A lone cysteine sits among the mostly nonpolar side chains of a helical surface on the target, the small subunit of exodeoxyribonuclease VII from Actinomycetota. An 84-residue minibinder is modelled against this surface. All structures and effects on binding described here come from computation, and none is measured.

Target sequence: MAEPTAPIDPEELGFAGAMAELDAIVAELESDALDVDVLADRVERAGALVAWCRDRIDGTRFRVEEILEQMD

Starting binder: SELLKRSPKELVREYKRKFRASAKKILEAPSEDAGEEIIKDFQKESEKIVEANAGNADAKAVAAILGDIFTLMLPVVLAEKLAN

Predicted starting complex, target first:
Amino acid sequence: MAEPTAPIDPEELGFAGAMAELDAIVAELESDALDVDVLADRVERAGALVAWCRDRIDGTRFRVEEILEQMD
Amino acid sequence: SELLKRSPKELVREYKRKFRASAKKILEAPSEDAGEEIIKDFQKESEKIVEANAGNADAKAVAAILGDIFTLMLPVVLAEKLAN
């Protein structure tokens, strides 16, 4: 999955796209291949994605139906 | 000047192990409330991992973000369980 020169806004990615990017960041961290500057950038990116996703979940009480609808 | 610190790889492995254990418990849980309690327990474990790395700012930041990522994933596991 190719990225443009700027990171994609989470609202364009949607919840599922944000989760997929978070999975990719975890995989990069596990690879042990990141230098310190890239590591810092990935942590910052992950923080933004998590905050966005969490806000959509925690902003209201969620139910199974609401979570499944957002993941589609 | 050597510190005992956890690499990102080691932190990912620890979080994956704990996440898998919590996810299994959620899948076996008798109710939504029990599943939510398991998520709270995972958050407490994540806080312990972050605190264990407080002496190294880079490791602490990685531990914190991994904790946030995996904590975010557990409600998804619960939702999928309840849907099936």

The binder's third helix lays I65, L66, I69 and L72 along the nonpolar surface, with L72 against the cysteine, target C53. Its first helix brings P8, K9, V12 and K16 to the target stretch from V26 to D32. Each mutant is made from, and compared with, the best design so far, called the parent.

## Mutant 1: L66M and L72T

Are L66M and L72T likely to harm binding? Yes, the pair is predicted to be harmful, and the starting design remains the parent.

Binder position 66 shifts from target L29 to V26. Binder L72 rests against target M19, V50 and C53, whereas the shorter threonine gives these up for a hydrogen bond to target R54. Other contacts rearrange, with binder P8 leaving target L29 and binder V12 leaving target V26. The hydrogen bond may be poor compensation for lost packing, though either mutation could be responsible.

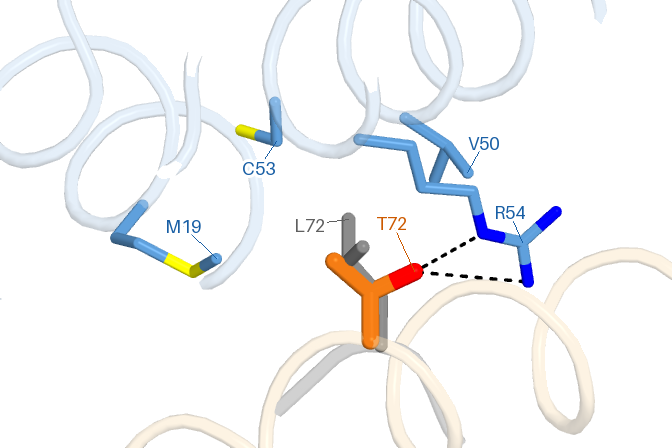
L72T beside target M19, V50, C53 and R54, with the old binder laid onto the new pose, the old side chain gray, the new one orange and target residues blue. The close-ups each come from a single predicted structure, whose polar contacts are dashed; the discussion ignores those that don't recur across predictions.

## Mutant 2: P8F and V12N

Do P8F and V12N make this a weaker binder? Yes, it is predicted to be far weaker, and both are dropped.

In the parent's first helix, P8 touches target L29, and V12 fits against target V26, L29 and E30. The mutant cannot be placed reliably on the target, so its contacts are unknown. A bulky ring and a polar amide could each disturb this compact patch.

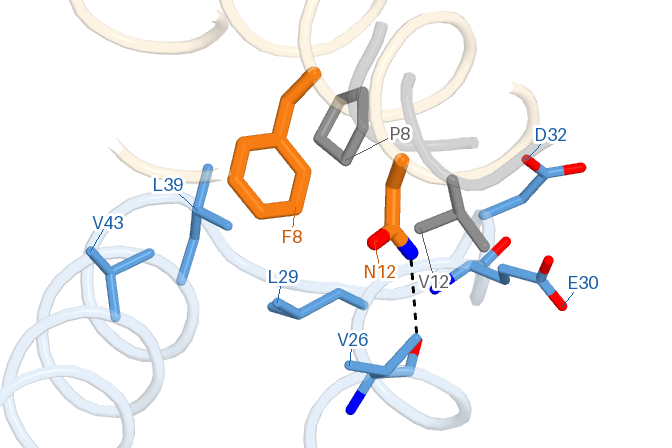
P8F and V12N with target V26, L29, E30 and L39.

## Mutant 3: L72Y and A79Q

Is binding preserved, improved or reduced following L72Y and A79Q? Predicted binding is greatly reduced, so the parent stays.

Both lie in the binder's third helix, where A79 has no steady partner and L72 meets target M19, V50 and C53. No dependable binding arrangement emerges for the mutant. Tyrosine may be too large for the leucine's space, but a contribution from the glutamine cannot be excluded.

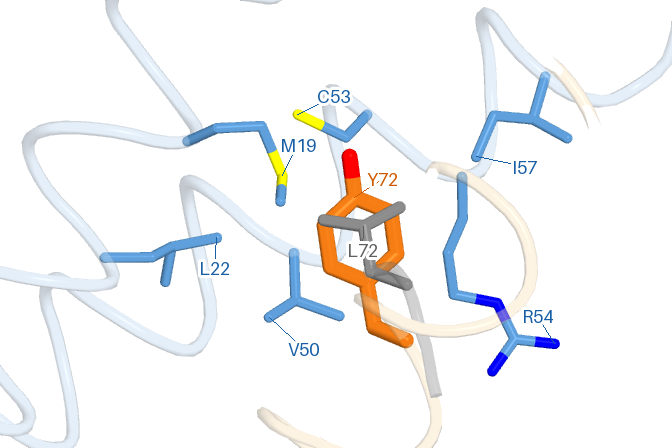
L72Y with target M19, L22, V50 and C53.

## Mutant 4: V12Q

In brief, what is the expected effect of V12Q? It is expected to diminish binding sharply, and it is not kept.

This mutation alone leaves the binder without a well-defined position on the target. Valine offers a short, branched hydrocarbon to target V26, L29 and E30. Glutamine is longer and ends in an amide that needs water or hydrogen-bond partners, which probably makes it a poor match for this largely nonpolar spot.

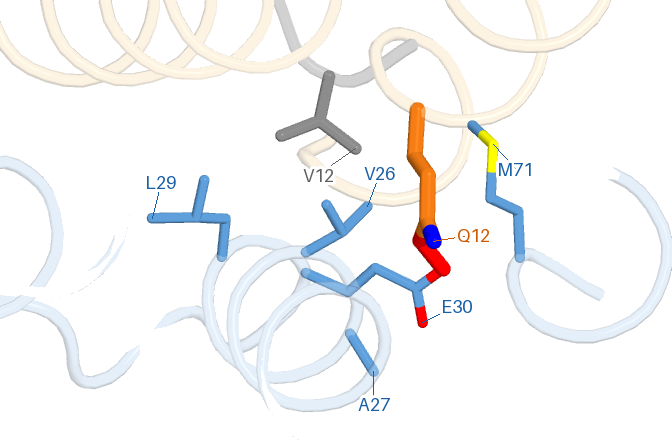
V12Q with target V26, L29 and E30.

## Mutant 5: D68P

What is the predicted effect of D68P on binding? Negative, so the aspartate stays.

Binder D68 lies against target V50 and forms a salt bridge with target R54. Proline only grazes V50 and has no charge to offer. It also lacks the backbone hydrogen used in helical hydrogen bonds, so strain in the third helix may matter as much as the lost contacts, or more.

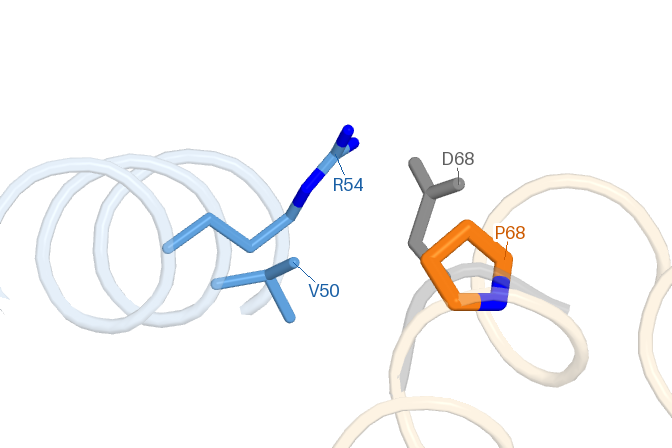
D68P with target V50 and R54.

## Mutant 6: I65Y and L82I

Are I65Y and L82I likely to harm binding? Yes, the predicted harm is large, and neither is carried forward.

Binder I65 nestles against target V43 and A46, while L82, near the end of the third helix, has no stable contact. The mutant's placement is uncertain. Crowding by the tyrosine ring is a plausible cause, although the two mutations are not tested separately.

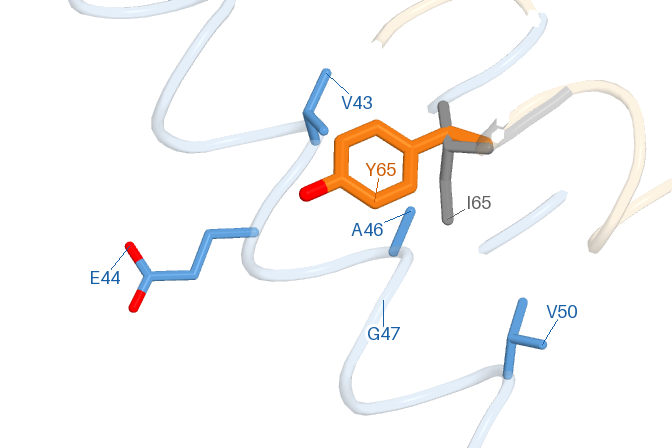
I65Y with target V43, A46 and G47, the mutant laid onto the parent's pose.

## Mutant 7: K9P and V12F

Do K9P and V12F weaken the binder? Yes, modelled binding is much weaker, and the parent is retained.

Binder K9 normally lies along target E30 and D32, next to the patch covered by binder V12. With no trustworthy model of the new contacts, two explanations remain open. Proline could disturb the start of the first helix, and phenylalanine, though nonpolar, could overfill the valine's space.

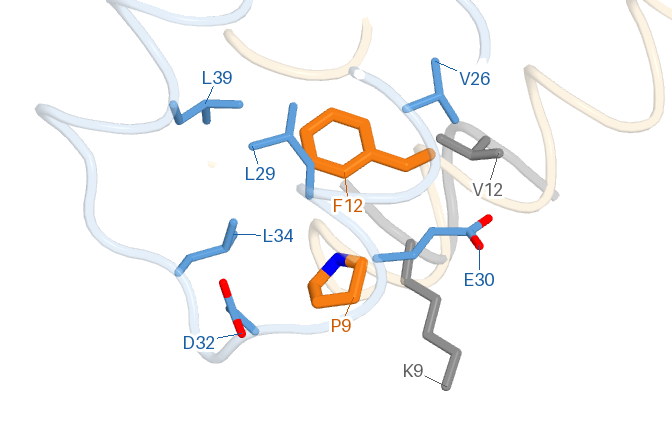
K9P and V12F with target V26, L29, E30 and D32.

## Mutant 8: K18R

Is binding preserved, improved or reduced following K18R? It is predicted to be preserved, and with no clear gain the parent stays.

Position 18 is in the binder's first helix, but neither lysine nor arginine makes a lasting contact with the target from there. Exchanging one positive side chain for another away from the interface presumably changes little.

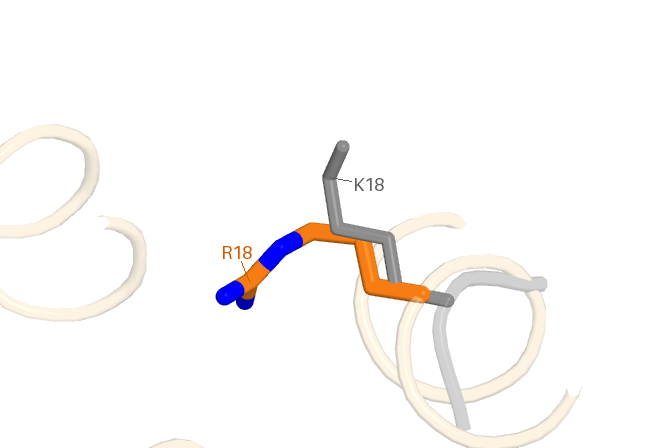
K18R, with no target residue near enough to draw.

## Mutant 9: L66Y

What effect on binding should be expected from L66Y? It is expected to diminish binding greatly, and it is discarded.

Binder L66 reaches from the third helix to target L29, which binder P8 and V12 also touch. The tyrosine mutant has no convincing docked position. A long, rigid ring with a polar tip probably fits badly where two binder helices converge on one target leucine.

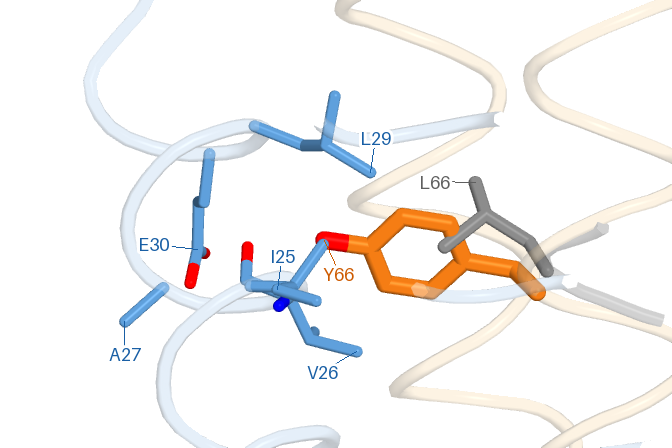
L66Y with target V26, L29 and E30, the mutant laid onto the parent's pose.

## Mutant 10: M73K

How is M73K predicted to affect binding? Positively, and this mutant becomes the parent.

In the third helix, binder M73 leans on target M19. Lysine instead forms a salt bridge with target D23, one helical turn along. It resembles methionine in being long and flexible, but adds a positive tip suited to an acidic neighbor, which likely explains the gain. Farther along, binder A79 also comes to rest on target V64.

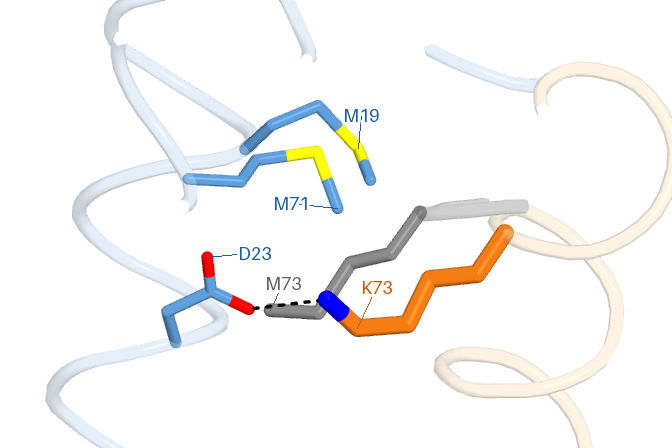
M73K with target M19, D23 and M71.

## Mutant 11: I38V and E80K

Are I38V and E80K likely to be harmful? No, they are predicted to be neutral for binding, and the parent still carries only M73K.

Binder position 38, in the second helix, has no regular target partner before or after. Binder E80 just brushes target L68, and lysine makes no consistent contact. The charge reversal probably happens too far out on the rim to matter.

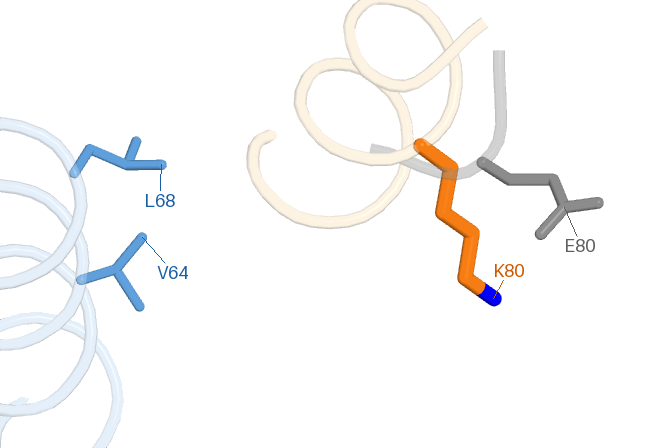
E80K with target V64 and L68.

## Mutant 12: V12E

Does V12E make this a weaker binder? Yes, it is predicted to be weaker, so valine stays.

Glutamate still touches target V26 and E30, but it loses target L29 and puts a negative charge near that of E30. Binder P8 and A79 also slip off target L39 and V64, respectively. Repulsion may contribute, but uncharged glutamine also fares badly here, so the shared problem is probably the loss of valine's compact nonpolar fit.

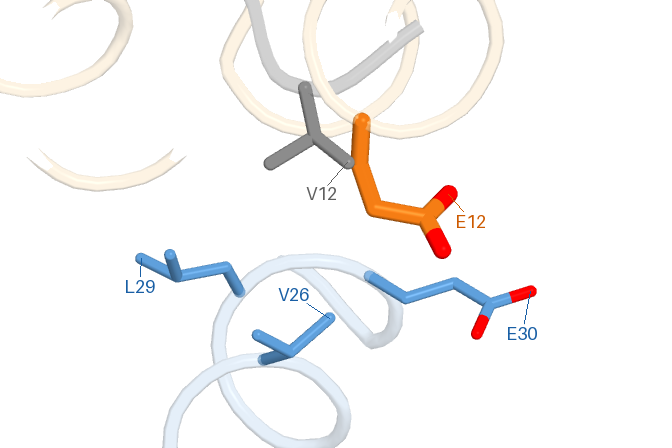
V12E with target V26, L29 and E30.

## Mutant 13: K9W

Does K9W preserve, improve or reduce binding? Modelled binding is preserved, and the parent is unchanged.

Tryptophan keeps the lysine's contact with target E30 but not with target D32, and binder P8 parts from target L39. That so large a residue is tolerated suggests that binder position 9 has room around it and does not need a positive charge.

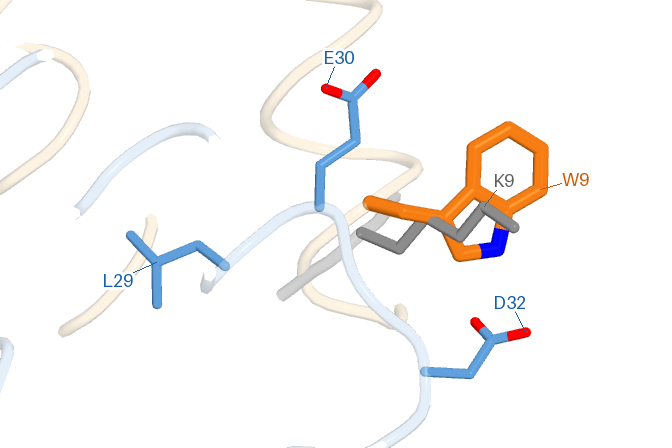
K9W with target L29, E30 and D32.

## Mutant 14: E80N

Briefly, what is the expected effect of E80N? It is expected to have essentially no effect on binding, and it is not adopted.

Asparagine gives up the glutamate's faint touch on target L68 and finds no steady replacement. The contact between binder A79 and target V64 also disappears. Its loss at little cost suggests that the earlier gain from M73K owes more to the salt bridge.

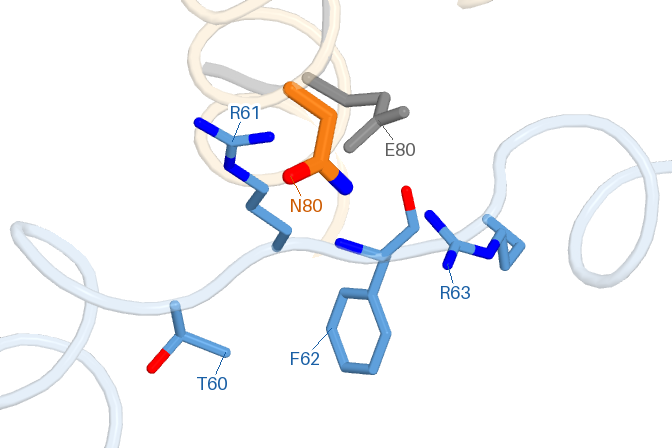
E80N with target T60, R61, F62 and R63, the old binder laid onto the new pose.

## Mutant 15: V62T

What is the computed effect of V62T on binding? Neutral, so the parent stays.

Binder V62, in the third helix, touches target L39, while threonine meets target L29 instead. Their similar branched shapes may explain why the added hydroxyl is tolerated. Binder P8 leaves target L39, and binder D68 loses its salt bridge to target R54. That bridge thus looks dispensable, pointing to backbone strain or lost packing as the trouble with D68P.

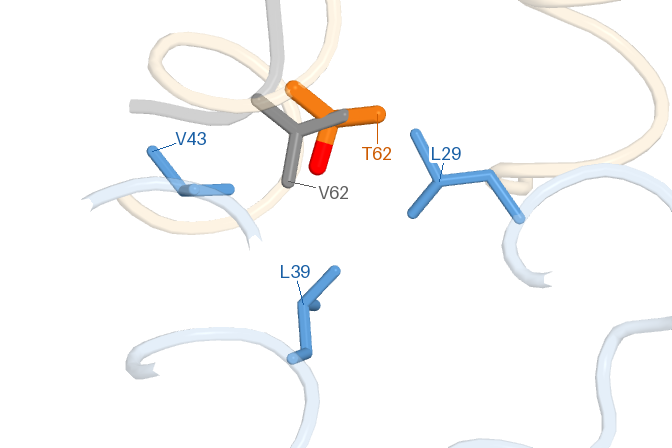
V62T with target L29, L39 and V43.

## Mutant 16: K9H and E80V

Are K9H and E80V likely to harm binding? No, the prediction is neutral, and neither is kept.

Like the lysine, histidine lies against target E30. It also hydrogen-bonds to that residue's backbone, while its own backbone bonds to target D32. Valine at binder position 80 has no persistent partner. The new bonds bring no evident gain, perhaps because they merely replace bonds to water.

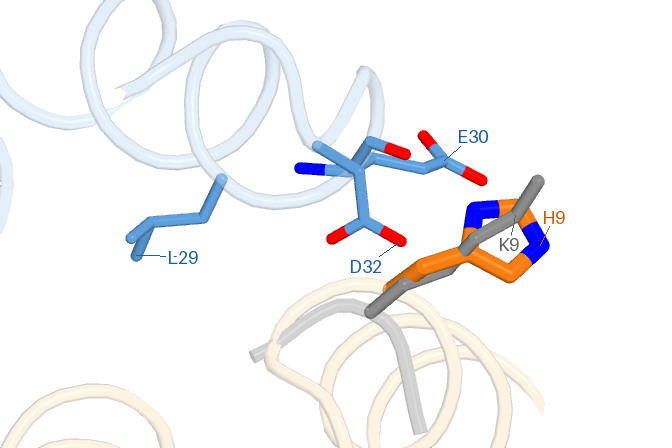
K9H with target L29, E30 and D32.

## Mutant 17: I65M and L72I

Do I65M and L72I weaken the binder? No, predicted binding is about the same, and the parent is retained.

Methionine keeps target V43 and A46 and adds L29. Isoleucine keeps target M19, V50 and C53 but loses R54. Binder P75 and V76 pick up target I57 and F15, while binder P8 and K9 release target L39 and D32. Both mutated sites seem to accept another nonpolar side chain of similar size, although opposing effects could be cancelling.

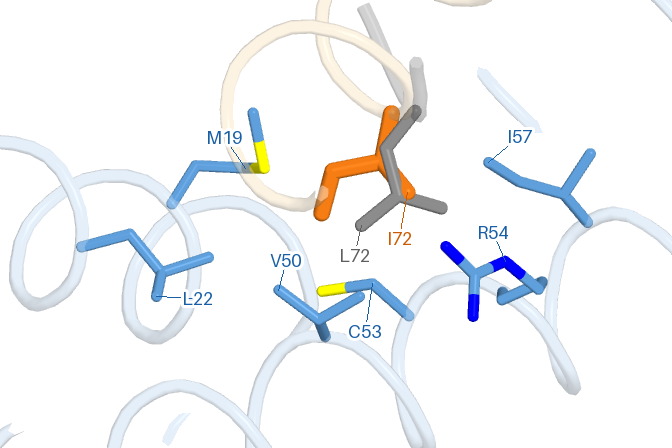
L72I with target M19, V50, C53 and R54.

## Mutant 18: I69V and V76W

Is binding preserved, improved or reduced following I69V and V76W? It is predicted to be reduced, and both are dropped.

Binder I69 spans target L22 and V26, but valine, one carbon smaller, reaches only L22. Binder L66 takes up contact with V26, and binder A79 loses target V64. Binder position 76 has no steady contact in either this parent or the mutant. Thinner packing at the center is a reasonable inference, though the tryptophan could act indirectly.

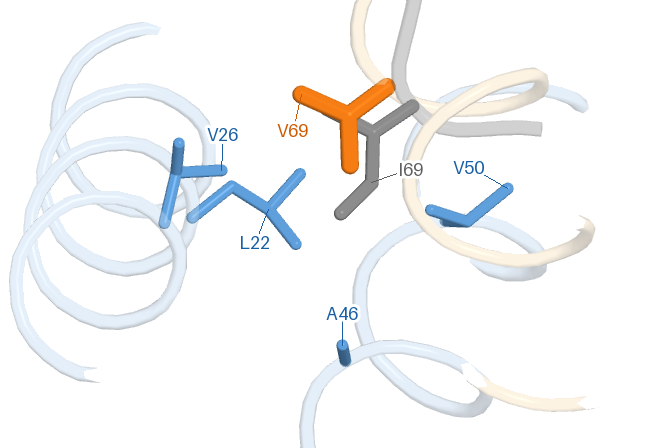
I69V with target L22, V26, A46 and V50.

## Mutant 19: S7T and F19H

What is the expected effect of S7T and F19H? They are expected to enhance binding, and both are carried forward.

Binder S7, in the loop before the first helix, has no steady target contact, and threonine only skims target D32. At binder position 19, within that helix, neither phenylalanine nor histidine engages the target consistently. These contacts do not explain the gain, and neither mutation can be credited alone.

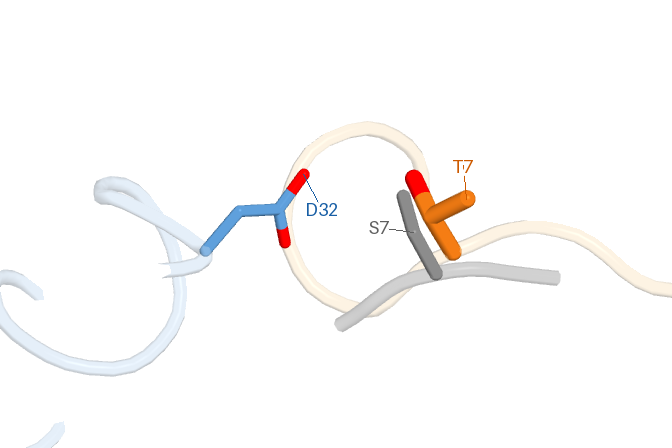
S7T with target D32.

## What the target wants

The best design carries S7T, F19H and M73K, and it is predicted to bind far better than the starting design, with a confidently modelled interface.

Final binder: SELLKRTPKELVREYKRKHRASAKKILEAPSEDAGEEIIKDFQKESEKIVEANAGNADAKAVAAILGDIFTLKLPVVLAEKLAN

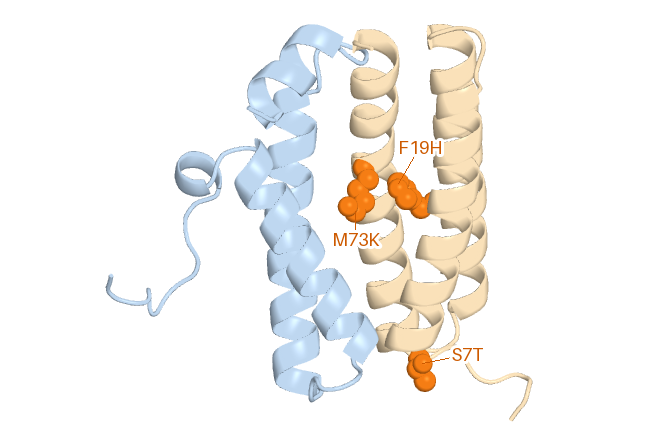
The whole final complex, with the target pale blue, the binder pale orange and side chains that differ from the start as orange spheres.

The predictions favor a helix with medium-sized nonpolar side chains at the center of the interface. Binder I65 meets target V43 and A46, binder L66 meets target L29, binder I69 spans target L22 and V26, and binder L72 covers target M19, V50 and C53. In the final model, binder P75, V76, A79 and L82 extend this strip over target F15, I57 and the stretch from V64 to M71. On the first helix, compact valine is favored at position 12.

Beside this core, the predictions favor lysine at binder position 73, paired with target D23. Binder K16 pairs with target E30, though its contribution is untested. Binder positions 9 and 80 tolerate varied chemistry, position 62 accepts threonine, and T7 and H19 are supported only as a pair.

The predictions argue against long polar side chains at binder position 12, tyrosine at 66 and proline at 68. Less certainly, because the evidence comes from paired mutations, they also discourage aromatic rings at 8, 12, 65 and 72, and smaller side chains at 69 and 72.